# Shaping an antibody interface against a FeoA-like protein

The starting design is an antibody Fv of 226 residues, seated on a loop of a bacterial ferrous iron transporter FeoA-like domain-containing protein. Every structure here is predicted, and every change in binding is computed from those structures rather than measured.

Target sequence: MTLADLKVGNRARIVELAGEDETVERLMEMGLTEGTEFSLVRFAPLGDPLEIKTRGYHLSLRKADAANIKVEPING

Starting design: VH: QITLKESGPTLVKPTQTLTLTCTFSGFSLTSSELGVSWIRQPPGKALEWLALIYGDDDKFNNPSLKSRLTVTKDTSKNQVVLTMTNMDPVDTATYYCARTESEIGFTYWGQGTLVTVSS VL: DIQMTQSPSSLSTSVGDRVTITCRASQGISRYLAWYQQKPGKAPKLLIYEASKLHSGVASRFSGSGSGTDFTFTISSLQPEDVATYFCQQSAGNAITFGQGTKLEIK

Predicted starting complex, target first:
């Protein structure tokens, strides 16, 4: 599943970054690397972008970029 | 042809609740990609987005007004209803409803209705 | 809320001239910006979304550019029917917000 498939309130961990090298590099520069844990905080009213929280920081992501981030849910 | 039309009172007293109805035609409000927004424009001032409801009943309110706003829909009547509590003279504005397309914006607008709030 | 600062507030120029209007966002909004046209007594009309994409049926003389905080709206050759107020709108934040508008007139 990808980050774009999550619902508000879901927590997850990044397991893989997909897509072109430039996209992956940009995501990594934002601090989105394998093993990063986060929660999905909200969607913007027009459905894009979305916002995640990781280690006390909020990050805004394009929906297209979120579709390139493979994740696994975190229980409890 | 896609059309939207606002209806409701044009004069409201301070502290009263405003209820506006948007009646639309030419589309159905049934998907997560289509919604209806309420936007207002005080005379001579910038537009202010108020609320949005999508066809799947997902709702968004302007955070600065959140406790005052309720947006609902009646899909069978092609209507969206805005309720705004505790009206004040600063809320005097033209109120628009607009078809909202996810990831695009406010693609079709009603003609607007002027609501005056005065004692 | 994300504040949109639009300039100029008004503009008077000649038919055929190139028109440039700018919007600056108080924080980064990527490309989540739209431009609208509003004629007196009428509802707004969407011209451009996602900073640079023309909405269906919009004349090609209208264009937009920018990302992040600084955005530009351009009319390549002003026509008489382009007399209106133009404003930008961001959709990156929790609230959708608009610029105050630019009133465009012909000399």
């Amino acid at each position: 599943m990808t980050l774009a498939d999550l619902k508000v309130g879901n927590r997850a961990r990044i397991v893989e970054l997909a897509g072109e090298d430039e996209t992956v590099e940009r995501l990594m520069e934002m601090g989105l690397t394998e093993g990063t844990e986060f929660s999905l905080v909200r969607f913007a009213p027009l459905g894009d972008p979305l916002e995640i929280k990781t280690r006390g920081y909020h990050l805004s992501l394009r929906k297209a970029d979120a579709a390139n981030i493979k994740v696994e849910p975190i229980n409890g | 042809q896609i059309t939207l039309k606002e209806s409701g009172p044009t004069l409201v007293k301070p502290t009263q609740t405003l209820t506006l109805t948007c009646t639309f035609s030419g589309f159905s409000l049934t998907s997560s990609e289509l919604g209806v927004s309420w936007i207002r424009q005080p005379p001579g001032k910038a537009l202010e987005w108020l609320a949005l409801i999508y066809g799947d009943d997902d709702k968004f309110n302007n955070p600065s007004l959140k406790s005052r706003l309720t947006v609902t829909k009646d899909t069978s009547k092609n209507q969206v209803v805005l309720t705004m509590t505790n009206m004040d003279p600063v809320d005097t504005a033209t109120y628009y409803c607009a078809r909202t397309e996810s990831e695009i914006g406010f693609t079709y607008w009603g003609q607007g209705t002027l609501v005056t709030v005065s004692s | 809320d994300i504040q949109m600062t639009q300039s100029p507030s008004s503009l008077s120029t000649s038919v055929g001239d190139r028109v440039t209007i700018t919007c600056r966002a108080s924080q980064g909004i990527s490309r989540y910006l739209a431009w609208y046209q509003q004629k007196p007594g009428k509802a707004p009309k969407l011209l451009i979304y996602e900073a640079s994409k023309l909405h269906s049926g919009v004349a090609s003389r209208f264009s937009g550019s920018g990302s992040g905080t600084d955005f530009t709206f351009t009319i390549s050759s002003l026509q008489p029917e382009d007399v209106a107020t133009y404003f930008c709108q961001q959709s990156a934040g929790n609230a959708i917000t608009f610029g105050q508008g630019t009133k465009l007139e012909i000399k």

Binder residues carry H: for the heavy chain or L: for the light chain, and target residues have no prefix. Numbering runs sequentially along each chain.

The Fv gathers around the target's Pro45 and Leu46. H:Trp49, H:Leu52 and H:Phe60 rest against the proline, L:Ser91 against the leucine, and L:Ile96 against both. H:Tyr54 hydrogen-bonds to the backbone of Pro45, and H:Ser102 and H:Glu103 to that of Leu46.

Polar contacts surround this core. H:Glu103 forms a salt bridge with Lys63, L:Tyr32 hydrogen-bonds to Asp48, and L:Asn94 to Arg42. Like charges also meet, with H:Glu103 near Asp48 and L:Arg31 near Arg62. Each mutant is built on the running best, which begins as this design.

## H:G105I

Versus the running best, the H:G105I mutant is predicted to be a far weaker binder. H:Gly105, in CDR-H3, only grazes Leu46, and with isoleucine the complex has no reliable pose. The loop may need glycine's small size or flexibility, and the glycine stays.

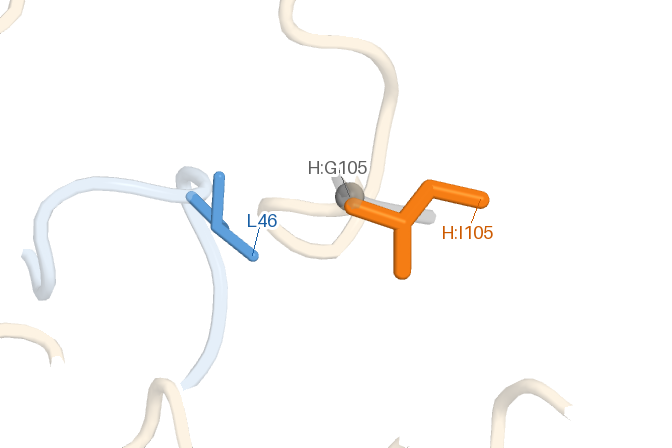
H:G105I is overlaid on the earlier pose near Leu46, with the old residue gray, the new one orange and the target blue. Throughout, dashed lines are the polar contacts of just the one model drawn; only those that persist from model to model count as bonds in the text.

## L:Y32H + L:A92G

L:Y32H + L:A92G: a worse binder, by prediction. In CDR-L1, L:Tyr32 hydrogen-bonds to Asp48 and lies against it and Pro49, while L:Ala92 in CDR-L3 brushes Ala44 and Pro49. The mutant cannot be placed with confidence. A shorter ring or a looser loop could be responsible, and neither mutation is kept.

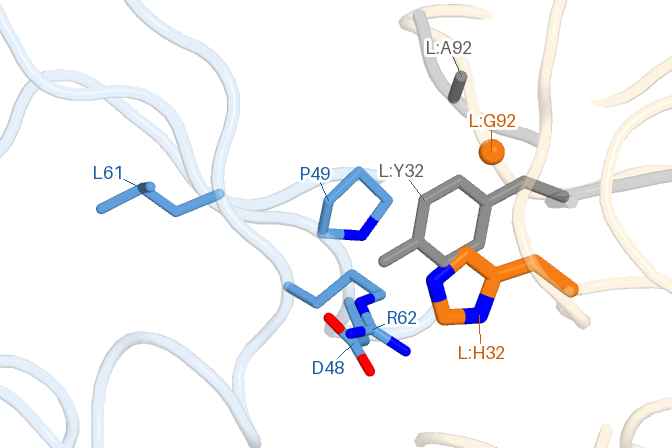
L:Y32H + L:A92G is shown with the target's Asp48, Pro49, Leu61 and Arg62.

## L:N94Y

If L:N94Y is tested, it is expected to come out ahead of the running best. This CDR-L3 position faces the target's strands. Asparagine lies against Arg42 and hydrogen-bonds to it, whereas tyrosine keeps the packing and bonds to Glu51 instead. Its ring probably offers the arginine a broader surface. The mutation is carried forward.

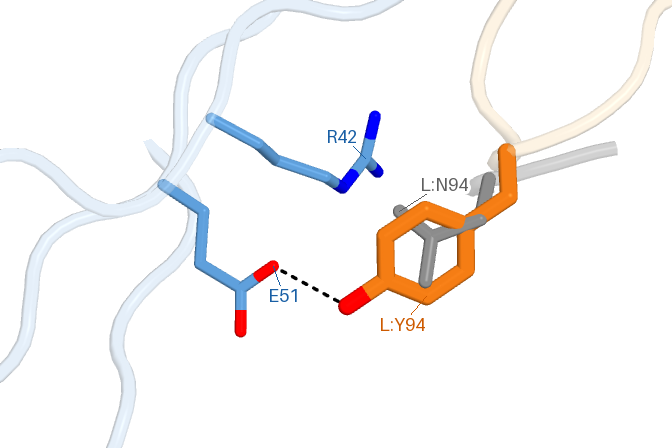
L:N94Y is shown beside the target's Arg42 and Glu51.

## L:R31I

Carrying L:R31I, the Fv is predicted to bind much like the running best. In this background, L:Arg31 of CDR-L1 has no consistent contact with the target. Isoleucine just reaches Arg62, and L:Glu50 now sits near the similarly charged Asp48. Little seems to be gained, and the arginine stays.

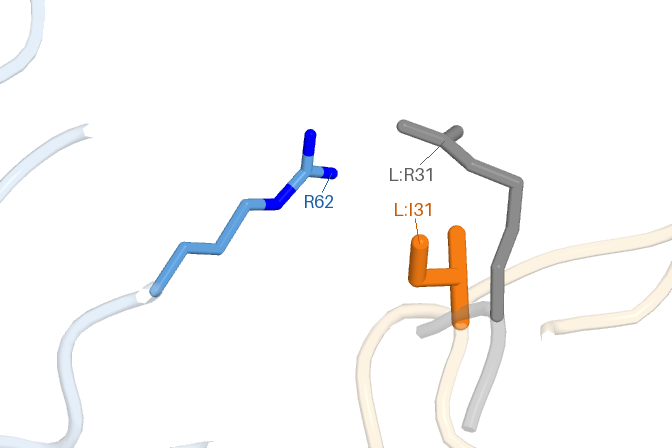
L:R31I is shown beside the target's Arg62.

## L:G93Y

Modelled binding after L:G93Y is far worse than that of the running best. L:Gly93, in CDR-L3, skims Arg42, Ala44 and Pro45. Tyrosine keeps only the faint touch on Pro45, and its neighbor L:Tyr94 now leans on that proline too. This hints at a shifted loop but does not explain so large a loss. The mutation is dropped.

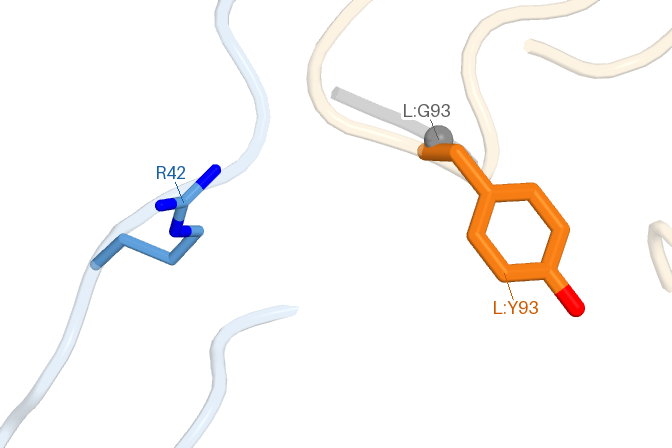
L:G93Y is shown with the target's Arg42.

## H:Y54D

Versus the running best, the H:Y54D mutant is expected to be the weaker binder. H:Tyr54 reaches from CDR-H2 to hydrogen-bond with the Pro45 backbone, while aspartate makes no lasting contact. It is probably too short, and it has no hydroxyl to offer the backbone carbonyl. Tyrosine remains.

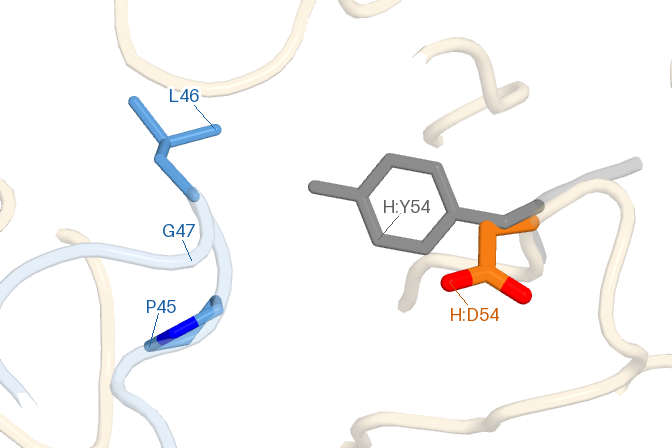
H:Y54D is shown with the target's Pro45, Leu46 and Gly47.

## L:G93V

L:G93V: a worse binder in the model. Valine retains glycine's light contacts with Ala44 and Pro45 and loses the one with Arg42. That small difference leaves the cause unclear, though a branched side chain might strain CDR-L3 beside L:Tyr94. The running best is unchanged.

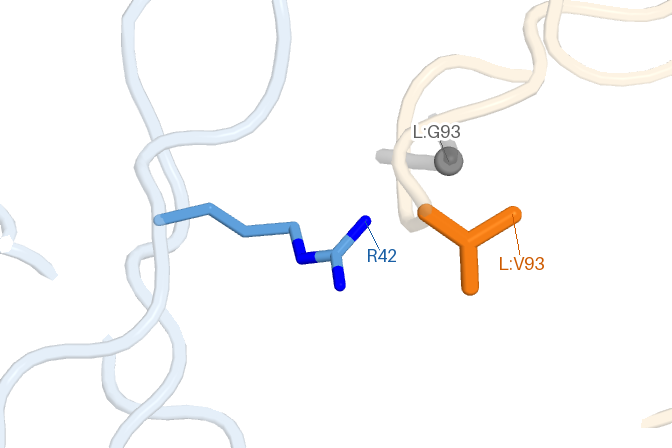
L:G93V is shown with the target's Arg42.

## H:Y54M + H:S102M

If H:Y54M + H:S102M is tested, it is expected to fall behind the running best. Both original residues hydrogen-bond to the target's backbone, at Pro45 and Leu46 respectively, and both bonds disappear. H:Met102 in CDR-H3 does settle against Leu46, but H:Met54 finds no steady partner. H:Y54D makes the lost tyrosine a plausible cause, although the two effects cannot be separated here. Neither mutation is kept.

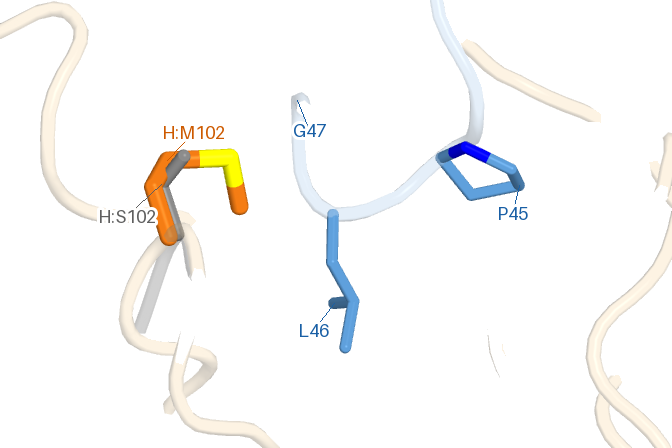
H:S102M is shown with the target's Pro45, Leu46 and Gly47.

## H:S102K

Carrying H:S102K, the Fv is predicted to bind better than the running best. Lysine gives up serine's hydrogen bond to the Leu46 backbone and lies against Gly47, so that bond appears dispensable. Its positive charge may also ease the closeness of H:Glu103 and Asp48, though it forms no salt bridge with the target. H:S102K joins L:N94Y in the running best.

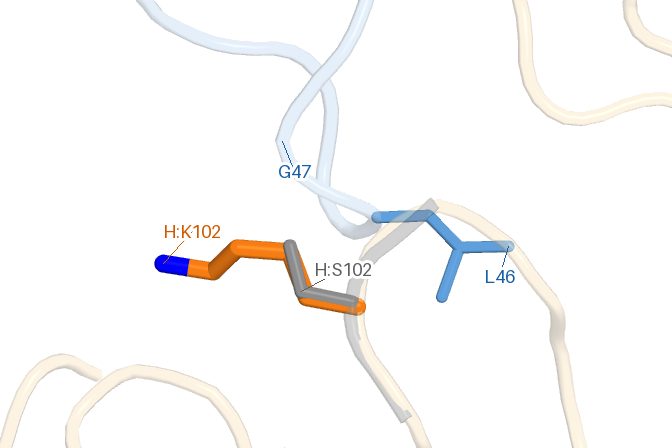
H:S102K is shown beside the target's Leu46 and Gly47.

## L:S30D + L:Y94H

Computed binding after L:S30D + L:Y94H is better than that of the running best. In CDR-L1, L:Ser30 hardly reaches Arg62, whereas the negatively charged aspartate forms a salt bridge with it. L:His94 keeps a ring against Arg42 and trades tyrosine's hydrogen bond to Glu51 for one to that arginine. Either mutation or both could supply the gain, and both are carried forward.

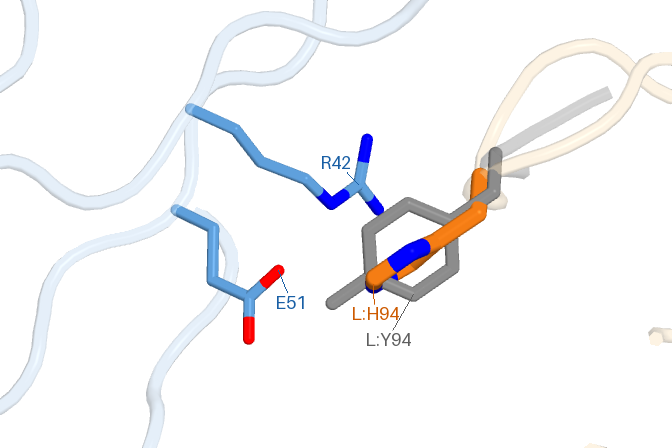
L:Y94H is shown beside the target's Arg42 and Glu51.

## H:F60I

Versus the running best, the H:F60I mutant is predicted to be about as good a binder. Phenylalanine and isoleucine both press against Pro45 from CDR-H2, which suggests that a nonpolar surface is enough here, aromatic or otherwise. Phenylalanine stays.

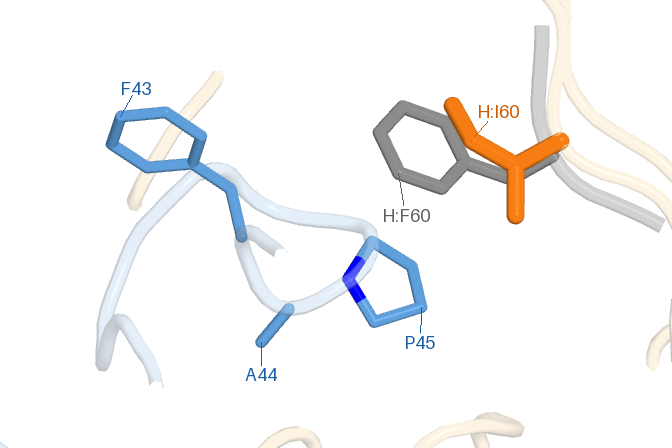
H:F60I is shown with the target's Phe43, Ala44 and Pro45.

## H:T100F + L:Q89V

H:T100F + L:Q89V: a far worse binder, as modelled. H:Thr100 in CDR-H3 and L:Gln89 in CDR-L3 both lightly touch Leu46. Phenylalanine now presses on that leucine, valine makes no stable contact, and L:Ile96 loses its own packing against Leu46. The pair probably distorts the pocket around the leucine, and both mutations are dropped.

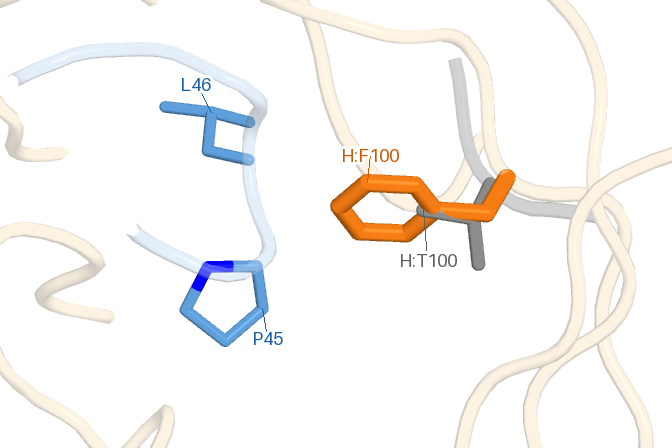
H:T100F is shown with the target's Pro45 and Leu46.

## L:G93F

If L:G93F is tested, it is expected to finish about level with the running best. Phenylalanine grazes Ala44 and Pro45 and loses glycine's touch on Arg42, just as valine does, so contacts do not explain their different outcomes. The background has changed, however, and L:His94 may tolerate a bulky neighbor better than L:Tyr94 does. Glycine is retained.

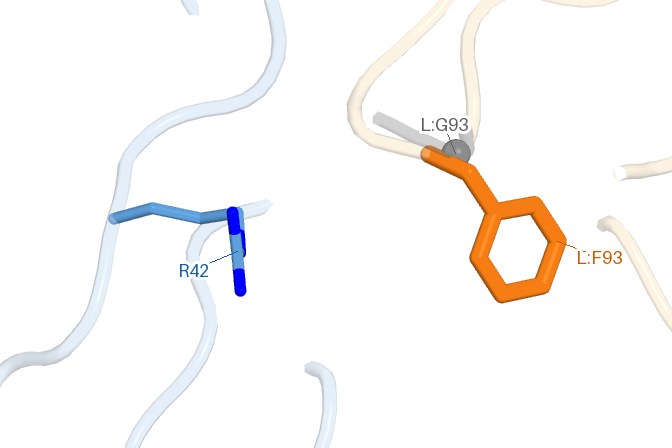
L:G93F is shown with the target's Arg42.

## L:I96L

Carrying L:I96L, the Fv binds about like the running best in the model. Both isomers sit against Pro45 and Leu46 from CDR-L3, so nonpolar bulk seems to matter more than where the side chain branches. Isoleucine stays.

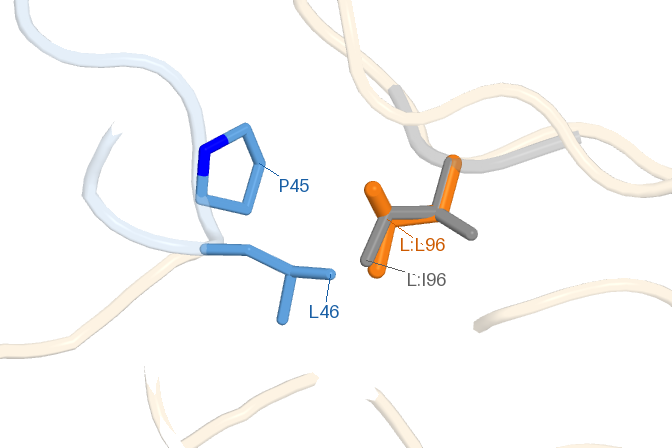
L:I96L is shown beside the target's Pro45 and Leu46.

## L:R31M + L:G93D

Predicted binding after L:R31M + L:G93D is on par with that of the running best. Here L:Arg31 sits close to the positive Arg62, and methionine replaces that repulsion with packing. L:Asp93 brushes Ala44 and Pro45 but misses Arg42, while L:Glu50 again comes near Asp48. Gains and costs may cancel, and neither mutation is kept.

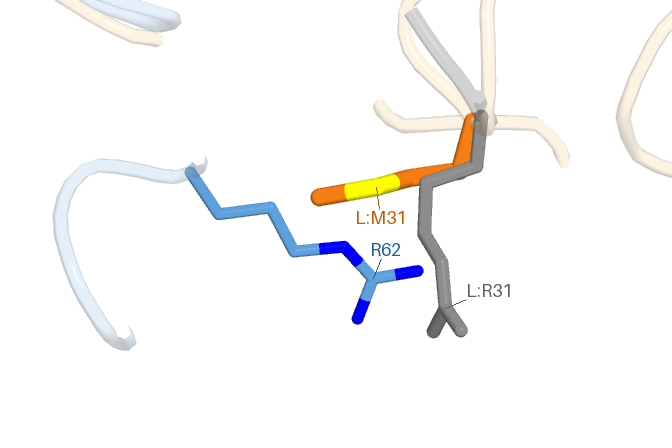
L:R31M is shown beside the target's Arg62.

## The final design: H:S102K + L:S30D + L:N94H

The best design of the series differs from the start at three positions and is predicted to bind far better. Its interface is modelled with moderate confidence. The contacts around Pro45 persist, and L:Ala92 now rests against Pro49.

Final design: VH: QITLKESGPTLVKPTQTLTLTCTFSGFSLTSSELGVSWIRQPPGKALEWLALIYGDDDKFNNPSLKSRLTVTKDTSKNQVVLTMTNMDPVDTATYYCARTEKEIGFTYWGQGTLVTVSS VL: DIQMTQSPSSLSTSVGDRVTITCRASQGIDRYLAWYQQKPGKAPKLLIYEASKLHSGVASRFSGSGSGTDFTFTISSLQPEDVATYFCQQSAGHAITFGQGTKLEIK

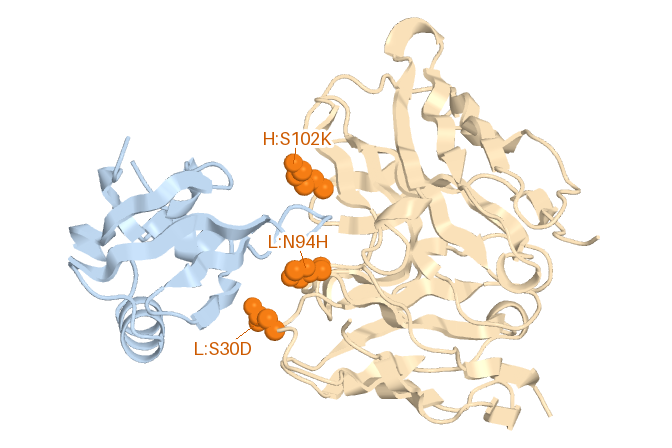
The final complex has the target in pale blue and the binder in pale orange, with side chains that differ from the start as orange spheres.

## What this target wants from a binder

The predictions favor a largely nonpolar cradle for Pro45 and Leu46, built from H:Trp49, H:Leu52, H:Phe60 and L:Ile96, with isoleucine acceptable at H:60 and leucine at L:96. They also favor tyrosine at H:54, which reaches the Pro45 backbone. H:Glu103 and L:Tyr32 hold polar contacts in both the starting and final designs, though neither is varied alone.

Around that core, the preferred combination is lysine at H:102 against Gly47, aspartate at L:30 opposite Arg62, and a hydrogen-bonding ring at L:94 against Arg42. Replacing L:Arg31 brings no clear predicted benefit.

The predictions argue against crowding or reshaping the space around Leu46, as H:G105I and H:T100F + L:Q89V appear to do, and against the pair L:Y32H + L:A92G. Glycine is the safest choice at L:93, where larger residues at best match it.